# Replacements in a minibinder against a Labilibaculum DNA alkylation repair protein

The site on this DNA alkylation repair protein from Labilibaculum mixes aromatic side chains, charged groups and exposed backbone across helices and loops. A binder has to cover the nonpolar surface while leaving polar groups with either a partner or access to water. All structures and binding outcomes described here come from computation, and none has been measured.

Target sequence: MEEGFLFKDVYNKHLIENMASNMQNSWSEFNISSFVNSIAPKLDALSLSKRSQLICIELYNHLPKDYPKALKILLNSFNPEMGTTKIQGFEGFYYMPIADYVSRFGLEKEDFQLSINALIEITKRFTSENAIRPFIRKFPEETFQYLHQWTNNENVHVRRLVSEGTRPKLPWASPLREFQKDPSPVLELLEKLKEDDELYVRRSVANNLNDIAKDHPDLVVETLTRWNKTNNKGTQWIIGHASRTLLKQGHPKALTLLGYLQNIKIRVNNLRVNRPTCQLGDEIEFSFELESLSADKQNLMIDFIVHYMKANGRTAPKVFKLSKKSIPENGCLTFKKKISFKPITTRKHYLGQHEIEIQINGMKYGKVSFVVE

Starting design, a helical minibinder of 66 residues: MKKFSKKEIKKIVKRAKKEIKELFDELEEDGEIEAAKEDFEEREDNGEIDVQQYFILHDKLEEKKK

Computed backbone of the complex, before any changes:
């Protein structure tokens, strides 16, 4: 692999030629030369998404205008589907412009059935998580009928699509605002997937619940509490993964659900920084000890909060995970952590007083200050 | 398309992550960019980002740079 590989070069002349050949094998009238020449000379000037858009448009220009006929040609041109959920390289990008084709040119009532069935075949090769969303918006009842059926599909990628495609806050996509407001239809789908055998599906379910929790934290905690009554290990994994943001923010019922009690018996001792000042561009180290005051073992979710100085002269908190630990009866644990103030980090740093605060099971246990200069 | 070994794919993904962080640093600090950065960090911490999503985010940030 060359270190000079540009990510946009997943769409290159070789891919375009391959696609054109596959189209002609499926439909002998497909003009390979015209398709390649309309795309390949333009690639250098285009970003990844613009390359995909150009391919989508030129497929439209080079396939029959009759959508059912064009779609059949596309489907018959497909390479074999994915055999695994493991890292698959970048071959799936071949299908991104085809998924866009379905969403762009197949979003009419008379084409719905053909398009929704095409999305199943596409998702087995490249996730249809984005392409299905226009159908959810325009034909919500009809699309959800298929989504419910697909919770029982034998293909793992199709089941994952049910969850991933309905995420209210799918990464880098337009949100599904109706489900941000009322997540009930999505929760009904997730109920059917809560014991899915495949981690690939369960991870999507957990991430979907995390999206919902951002607007409906109590509803998600209620759902996860009900799911926690099962002995299914996959469901238990979902509960833990879906709760991570809520736990980081100290949601009391989420902490209790996962065994992190609020009324723990513990003391933070010797919370200190290694020096009272830190130069901009340098590091500072804090340390502390946890002492158990209980005769019982206690499960601890240990976070720290950095109160960063901002341009306006006020501070703003950011919560960081430090550790998850069980502290034995009458036990003691010691922690150290470095915090960087290097200017090349993704966070702009301001001079002035900063604080480090210890948070355990959502409760605050002490602060220490230092000055960045 | 060229096939990459499992090891090569991991190196490419690691480079994509690094370039995304650099792109966030280069872009104008405003509410949308700061919010997008925090969202990315949260999702990365939660294991929510697959290989193709790194490329898509990288592309979106490159477009904003213009």
């Amino acid at each position: 692999m060359e270190e000079g590989f540009l990510f946009k070069d997943v769409y290159n002349k070789h891919l375009i030629e391959n696609m054109a050949s596959n189209m002609q094998n499926s439909w002998s009238e497909f003009n390979i030369s015209s398709f390649v020449n309309s795309i390949a000379p333009k690639l250098d000037a285009l970003s990844l998404s613009k390359r995909s858009q150009l391919i989508c448009i030129e497929l439209y220009n080079h396939l029959p205008k009759d959508y059912p006929k064009a779609l059949k040609i596309l489907l018959n041109s497909f390479n074999p589907e994915m055999g695994t959920t493991k890292i698959q390289g970048f071959e799936g990008f071949y299908y991104m412009p085809i998924a866009d084709y379905v969403s762009r040119f197949g979003l009419e009532k008379e084409d719905f059935q053909l398009s929704i069935n095409a999305l199943i075949e596409i998702t087995k090769r490249f996730t249809s998580e984005n392409a299905i969303r226009p159908f959810i918006r325009k034909f919500p009842e009809e699309t959800f009928q298929y989504l419910h059926q697909w919770t029982n599909n034998e293909n793992v990628h199709v089941r994952r699509l049910v969850s991933e495609g309905t995420r209210p806050k799918l990464p880098w996509a337009s949100p599904l605002r109706e489900f941000q407001k009322d997540p009930s239809p999505v929760l009904e789908l997730l109920e059917k997937l809560k014991e899915d055998d495949e981690l690939y599906v369960r991870r999507s379910v957990a991430n979907n619940l995390n999206d919902i929790a951002k607007d409906h934290p109590d509803l998600v905690v209620e759902t996860l509490t009900r799911w926690n009554k099962t002995n299914n290990k996959g469901t238990q994994w979902i509960i833990g993964h879906a709760s991570r943001t809520l736990l980081k923010q100290g949601h009391p019922k989420a902490l209790t659900l996962l065994g992190y009690l609020q009324n723990i018996k513990i003391r933070v001792n010797n919370l200190r920084v290694n020096r009272p000042t830190c130069q901009l561009g340098d590091e500072i180290e804090f340390s502390f000890e946890l002492e158990s005051l209980s005769a019982d073992k206690q499960n601890l979710m240990i976070d720290f909060i950095v109160h960063y100085m901002k341009a306006n002269g006020r501070t703003a908190p950011k919560v960081f995970k430090l550790s998850k630990k069980s502290i034995p009866e009458n036990g003691c644990l010691t922690f150290k952590k470095k915090i960087s103030f290097k200017p090349i980090t993704t966070r702009k740093h301001y001079l002035g007083q900063h604080e480090i605060e210890i948070q355990i099971n959502g409760m605050k246990y002490g602060k220490v200050s230092f000055v960045v200069e | 398309m060229k096939k990459f070994s499992k090891k090569e794919i991991k190196k490419i993904v690691k480079r994509a992550k690094k370039e995304i962080k650099e792109l966030f640093d280069e872009l104008e600090e405003d509410g949308e960019i700061e919010a997008a950065k925090e969202d990315f960090e949260e999702r990365e911490d939660n294991g929510e980002i697959d290989v193709q999503q790194y490329f898509i985010l990288h592309d979106k940030l490159e477009e904003k740079k213009k």

Each trial makes one replacement in the baseline, the best binder design so far.

## Trial 1: Lys60 to Tyr

Lys60, in the binder's third helix, rests against target Trp172. With tyrosine there, the prediction is essentially unchanged, and the baseline stays. The new ring finds no lasting contact, which suggests that the lysine's contact contributes little.

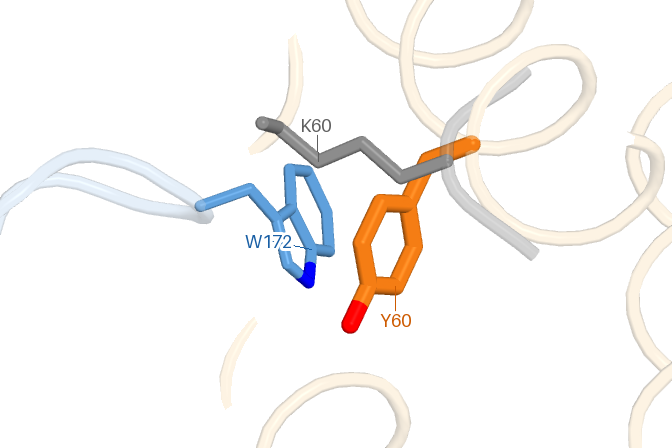
Lys60 to Tyr beside target Trp172, with the old side chain gray, the new one orange and target residues blue. In every panel, a dashed line is a polar contact in that particular model; the description keeps to bonds found in a majority of the models.

## Trial 2: Phe55 to Leu

Binder Phe55 reaches from the third helix to target Phe5, Phe7, Val10, Leu48, Phe90 and Phe93. Leucine comes out ahead in the prediction and is carried forward. It touches only Phe7, Phe90 and Phe93, while binder Asp50 and Val51 gain contacts with target Ile87 and Gly89, respectively. A smaller hydrophobic side chain may let the helix settle more comfortably against this aromatic cluster.

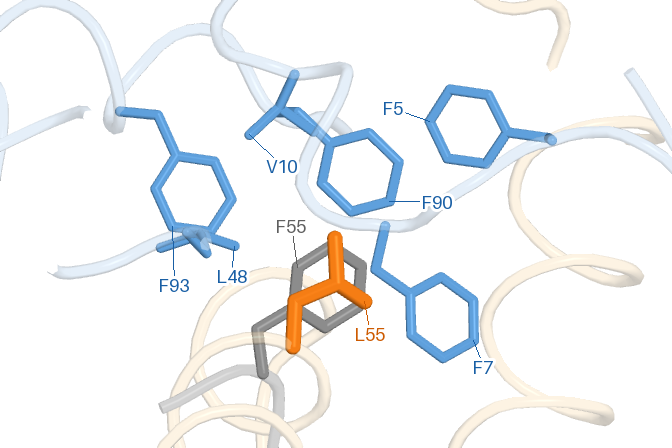
Phe55 to Leu among target Phe5, Phe7, Val10, Leu48, Phe90 and Phe93.

## Trial 3: Ile56 to Ser

In the new baseline, neighbouring Ile56 lies against target Phe93 and Phe126. Serine makes no clear predicted difference and is not kept. It only grazes Phe93, so bulk here appears dispensable.

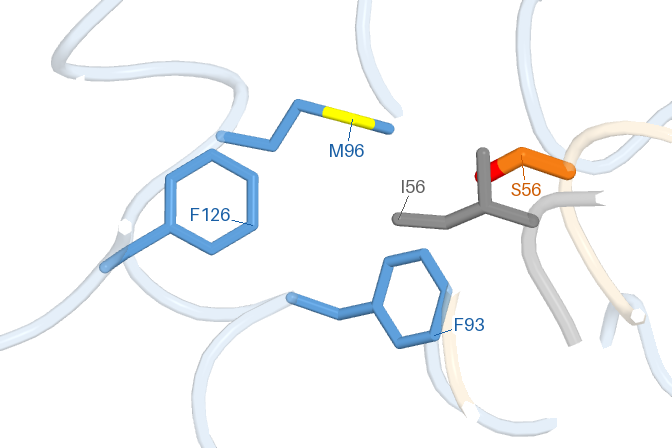
Ile56 to Ser with target Phe93, Met96 and Phe126.

## Trial 4: Asp59 to Trp

Asp59, in the binder's third helix, hydrogen bonds to the backbone of target Leu48 and Ser49 and to the Ser49 side chain. Tryptophan brings a large predicted loss. It lies against target Leu48, Ser49, Ser52 and Met96, but the hydrogen bonds are gone. Added surface probably cannot make up for a carboxylate matched to those polar groups.

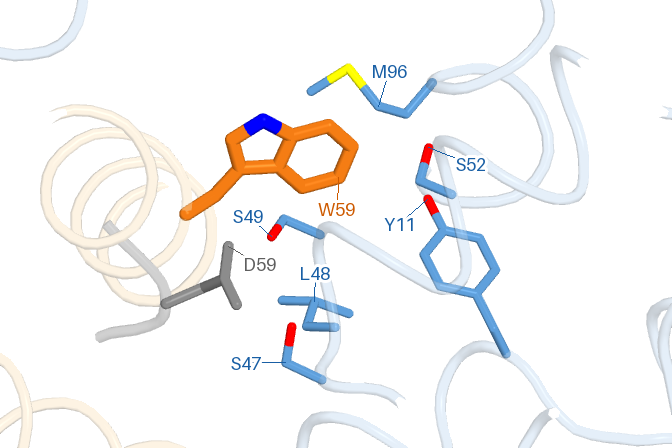
Asp59 to Trp with target Leu48, Ser49, Ser52 and Met96.

## Trial 5: Arg43 to Met

From the second helix, binder Arg43 forms a salt bridge with target Glu164, touches Pro171 and sits near the similarly charged Arg167. The methionine variant is expected to be a much weaker binder. It cannot be placed reliably on the target, so its contacts are unknown. Losing the salt bridge may outweigh any relief from repulsion.

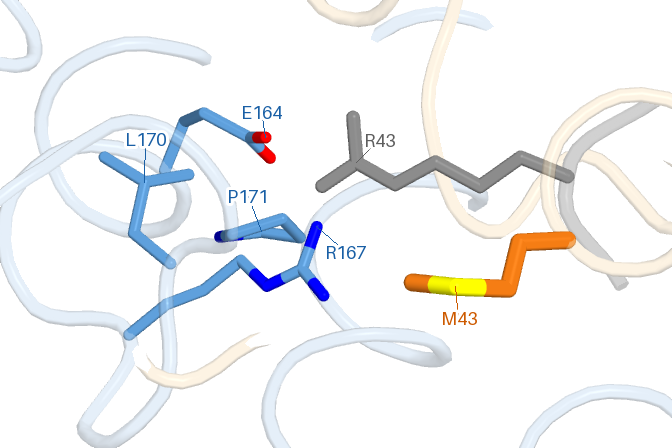
Arg43 to Met with target Glu164, Arg167, Leu170 and Pro171.

## Trial 6: Ala16 to Asp

Ala16, in the binder's first helix, sits against target Phe7. Aspartate falls far behind in the prediction, and no dependable bound arrangement emerges. A plausible cause is the cost of pressing a larger, charged group against a nonpolar ring.

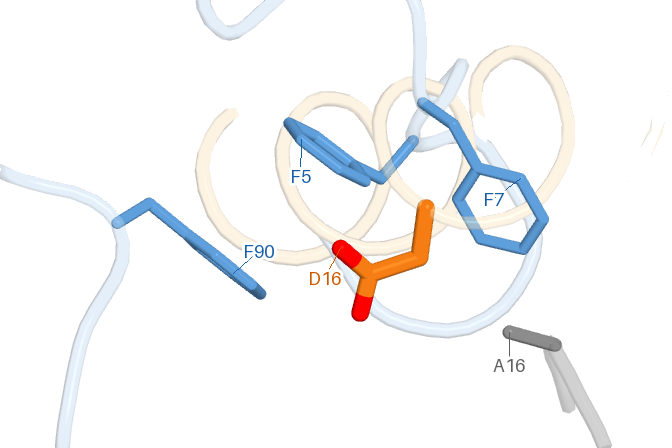
Ala16 to Asp, with the variant laid onto the earlier design's pose, near target Phe5, Phe7 and Phe90.

## Trial 7: Gln53 to Asp

Binder Gln53, in the third helix, just brushes target Glu129 and Arg160. The aspartate variant is predicted to be level with the baseline, which stands. The shorter side chain holds no consistent contact, so it apparently gains nothing from the nearby arginine.

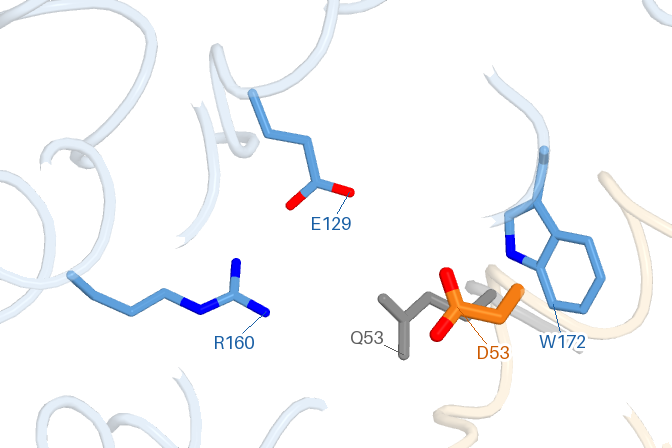
Gln53 to Asp with target Glu129, Arg160 and Trp172.

## Trial 8: Glu63 to Asp

Near the end of the third helix, binder Glu63 hydrogen bonds to target Ser47. Shortening it to aspartate leaves the prediction about where it was, and glutamate stays. The hydrogen bond survives, suggesting that either length serves.

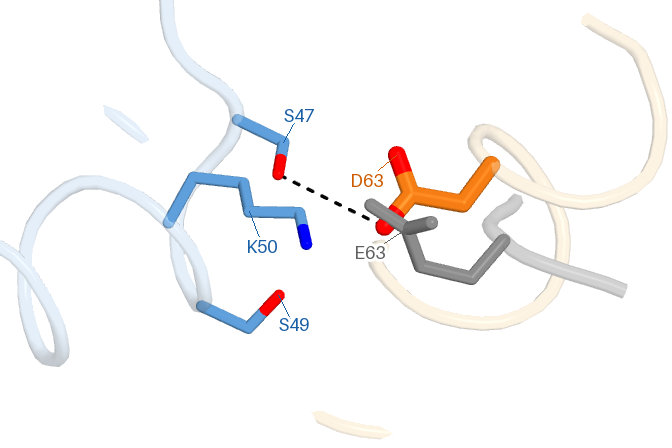
Glu63 to Asp with target Ser47, Ser49 and Lys50.

## Trial 9: Ile12 to Ser

Ile12, in the binder's first helix, nestles among target Met1, Phe5, Phe7 and Phe90. Replacing it with serine gives a predicted loss. Serine only skims the phenylalanines and is probably too small and polar to cover them.

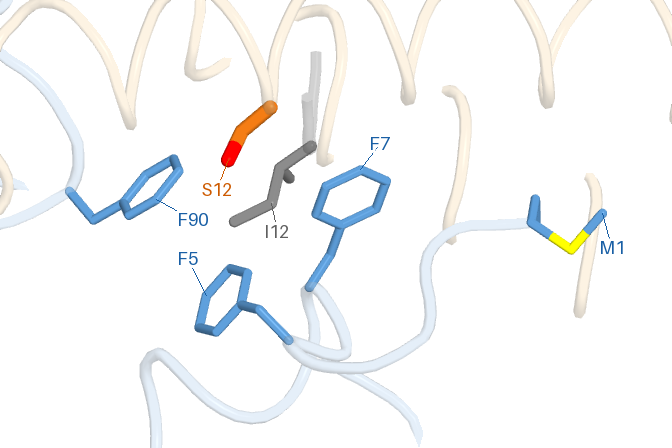
Ile12 to Ser with target Met1, Phe5, Phe7 and Phe90.

## Trial 10: Glu22 to Asp

Further along that helix, binder Glu22 touches target Thr345. Aspartate is roughly neutral in the prediction and is not adopted. It loses that contact, and binder Lys21 parts from target Thr346, so this edge of the interface seems to matter little.

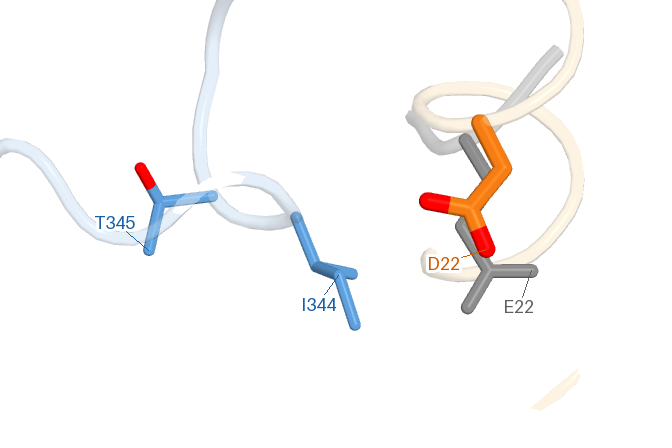
Glu22 to Asp with target Ile344 and Thr345.

## Trial 11: Val51 to Leu

Binder Val51 begins the third helix and fits against the target loop from Ile87 to Phe90. Leucine comes out behind in the prediction. It retains only Gly89 and Phe90, and binder Gln52 loses its own contact with Phe90. The loop likely accommodates compact valine better than a longer side chain.

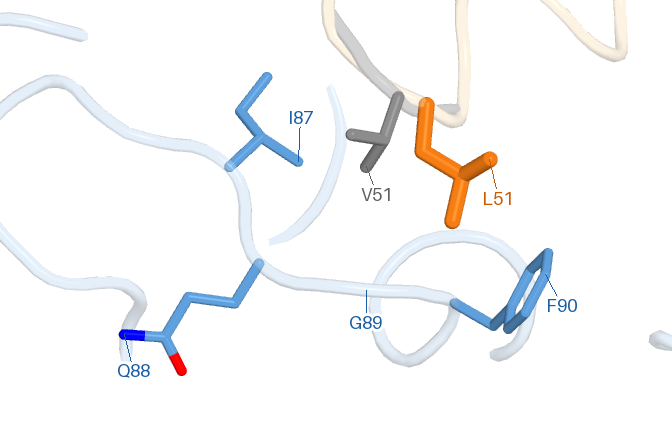
Val51 to Leu with target Ile87, Gln88, Gly89 and Phe90.

## Trial 12: Gln52 to Tyr

Binder Gln52, next along the helix, touches target Ile87 and Phe90 and hydrogen bonds to the backbone of Gly92 and Phe93. With tyrosine, expected binding is about the same, and the baseline holds. The ring meets target Ile87, Phe90, Phe93 and Phe126, so aromatic packing may offset the lost hydrogen bonds.

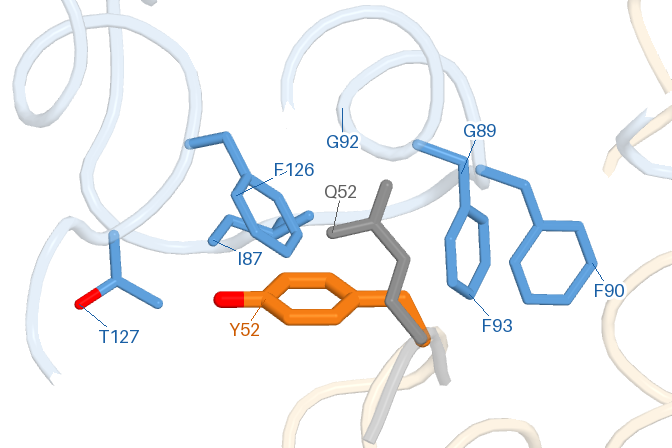
Gln52 to Tyr with target Ile87, Phe90, Gly92, Phe93 and Phe126.

## Trial 13: Leu61 to Glu

Leu61, in the binder's third helix, leans on target Trp172. The predicted loss with glutamate is large, and the variant's position on the target is uncertain. The indole ring probably needs a nonpolar partner here, though no new contacts are available to confirm that.

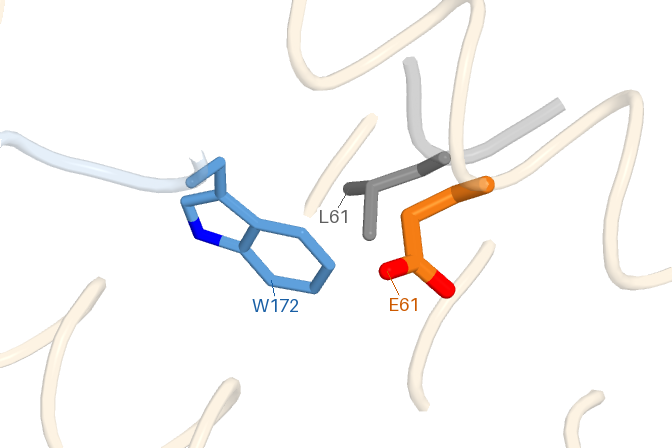
Leu61 to Glu with target Trp172.

## Trial 14: Asn46 to Asp

Asn46, in the loop between the binder's second and third helices, touches target His241. Aspartate yields a predicted gain and joins the baseline. It forms a salt bridge with target Arg203, and the binder shifts on the site. Binder Glu29 now pairs with target Lys318, binder Glu32 meets target Trp172, and the backbone of binder Gly47 hydrogen bonds to target Lys86. Binder Arg43 also leaves the vicinity of target Arg167. The new charge pair may drive the gain, but its effect cannot be separated from that of the shift.

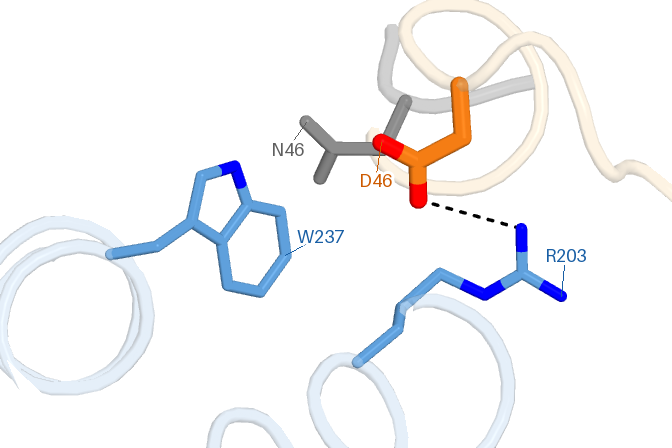
Asn46 to Asp, with the old binder laid onto the new pose, near target Arg203 and Trp237.

## The design with Phe55 to Leu and Asn46 to Asp

The best design carries both replacements. It comes out ahead of the start in the prediction, and its interface is modelled with confidence.

Final sequence: MKKFSKKEIKKIVKRAKKEIKELFDELEEDGEIEAAKEDFEEREDDGEIDVQQYLILHDKLEEKKK

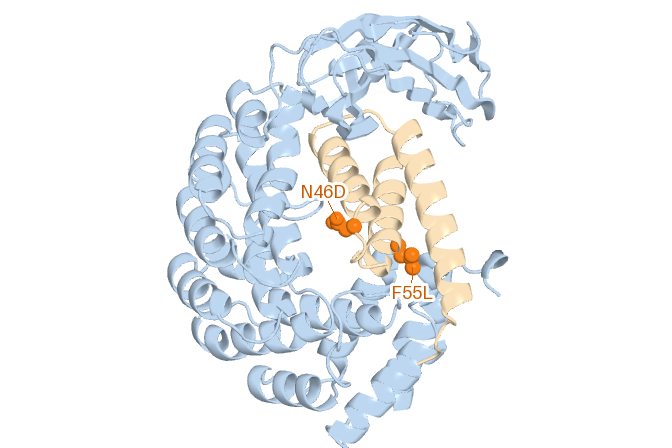
The whole final complex, with the target pale blue, the binder pale orange and the replaced side chains, Leu55 and Asp46, as orange spheres.

## What the target wants from a binder

The predictions favor well-fitted nonpolar side chains against target Phe5, Phe7, Phe90 and Phe93. On the binder, that means isoleucine at 12, alanine at 16, valine over leucine at 51 and leucine over phenylalanine at 55. Binder Leu61 supplies similar cover for target Trp172.

Among polar residues, they favor binder Asp59 facing the backbone of target Leu48 and Ser49, and binder Asp46 facing target Arg203. Arginine is preferred to methionine at binder position 43, although that comparison predates the shift and its salt bridge is absent from the final interface.

Binder positions 22, 52, 53, 56, 60 and 63 each tolerate the one replacement tried. The predictions argue against acids at 16 or 61, a small polar residue at 12, and trading the hydrogen bonds at 59 for bulk.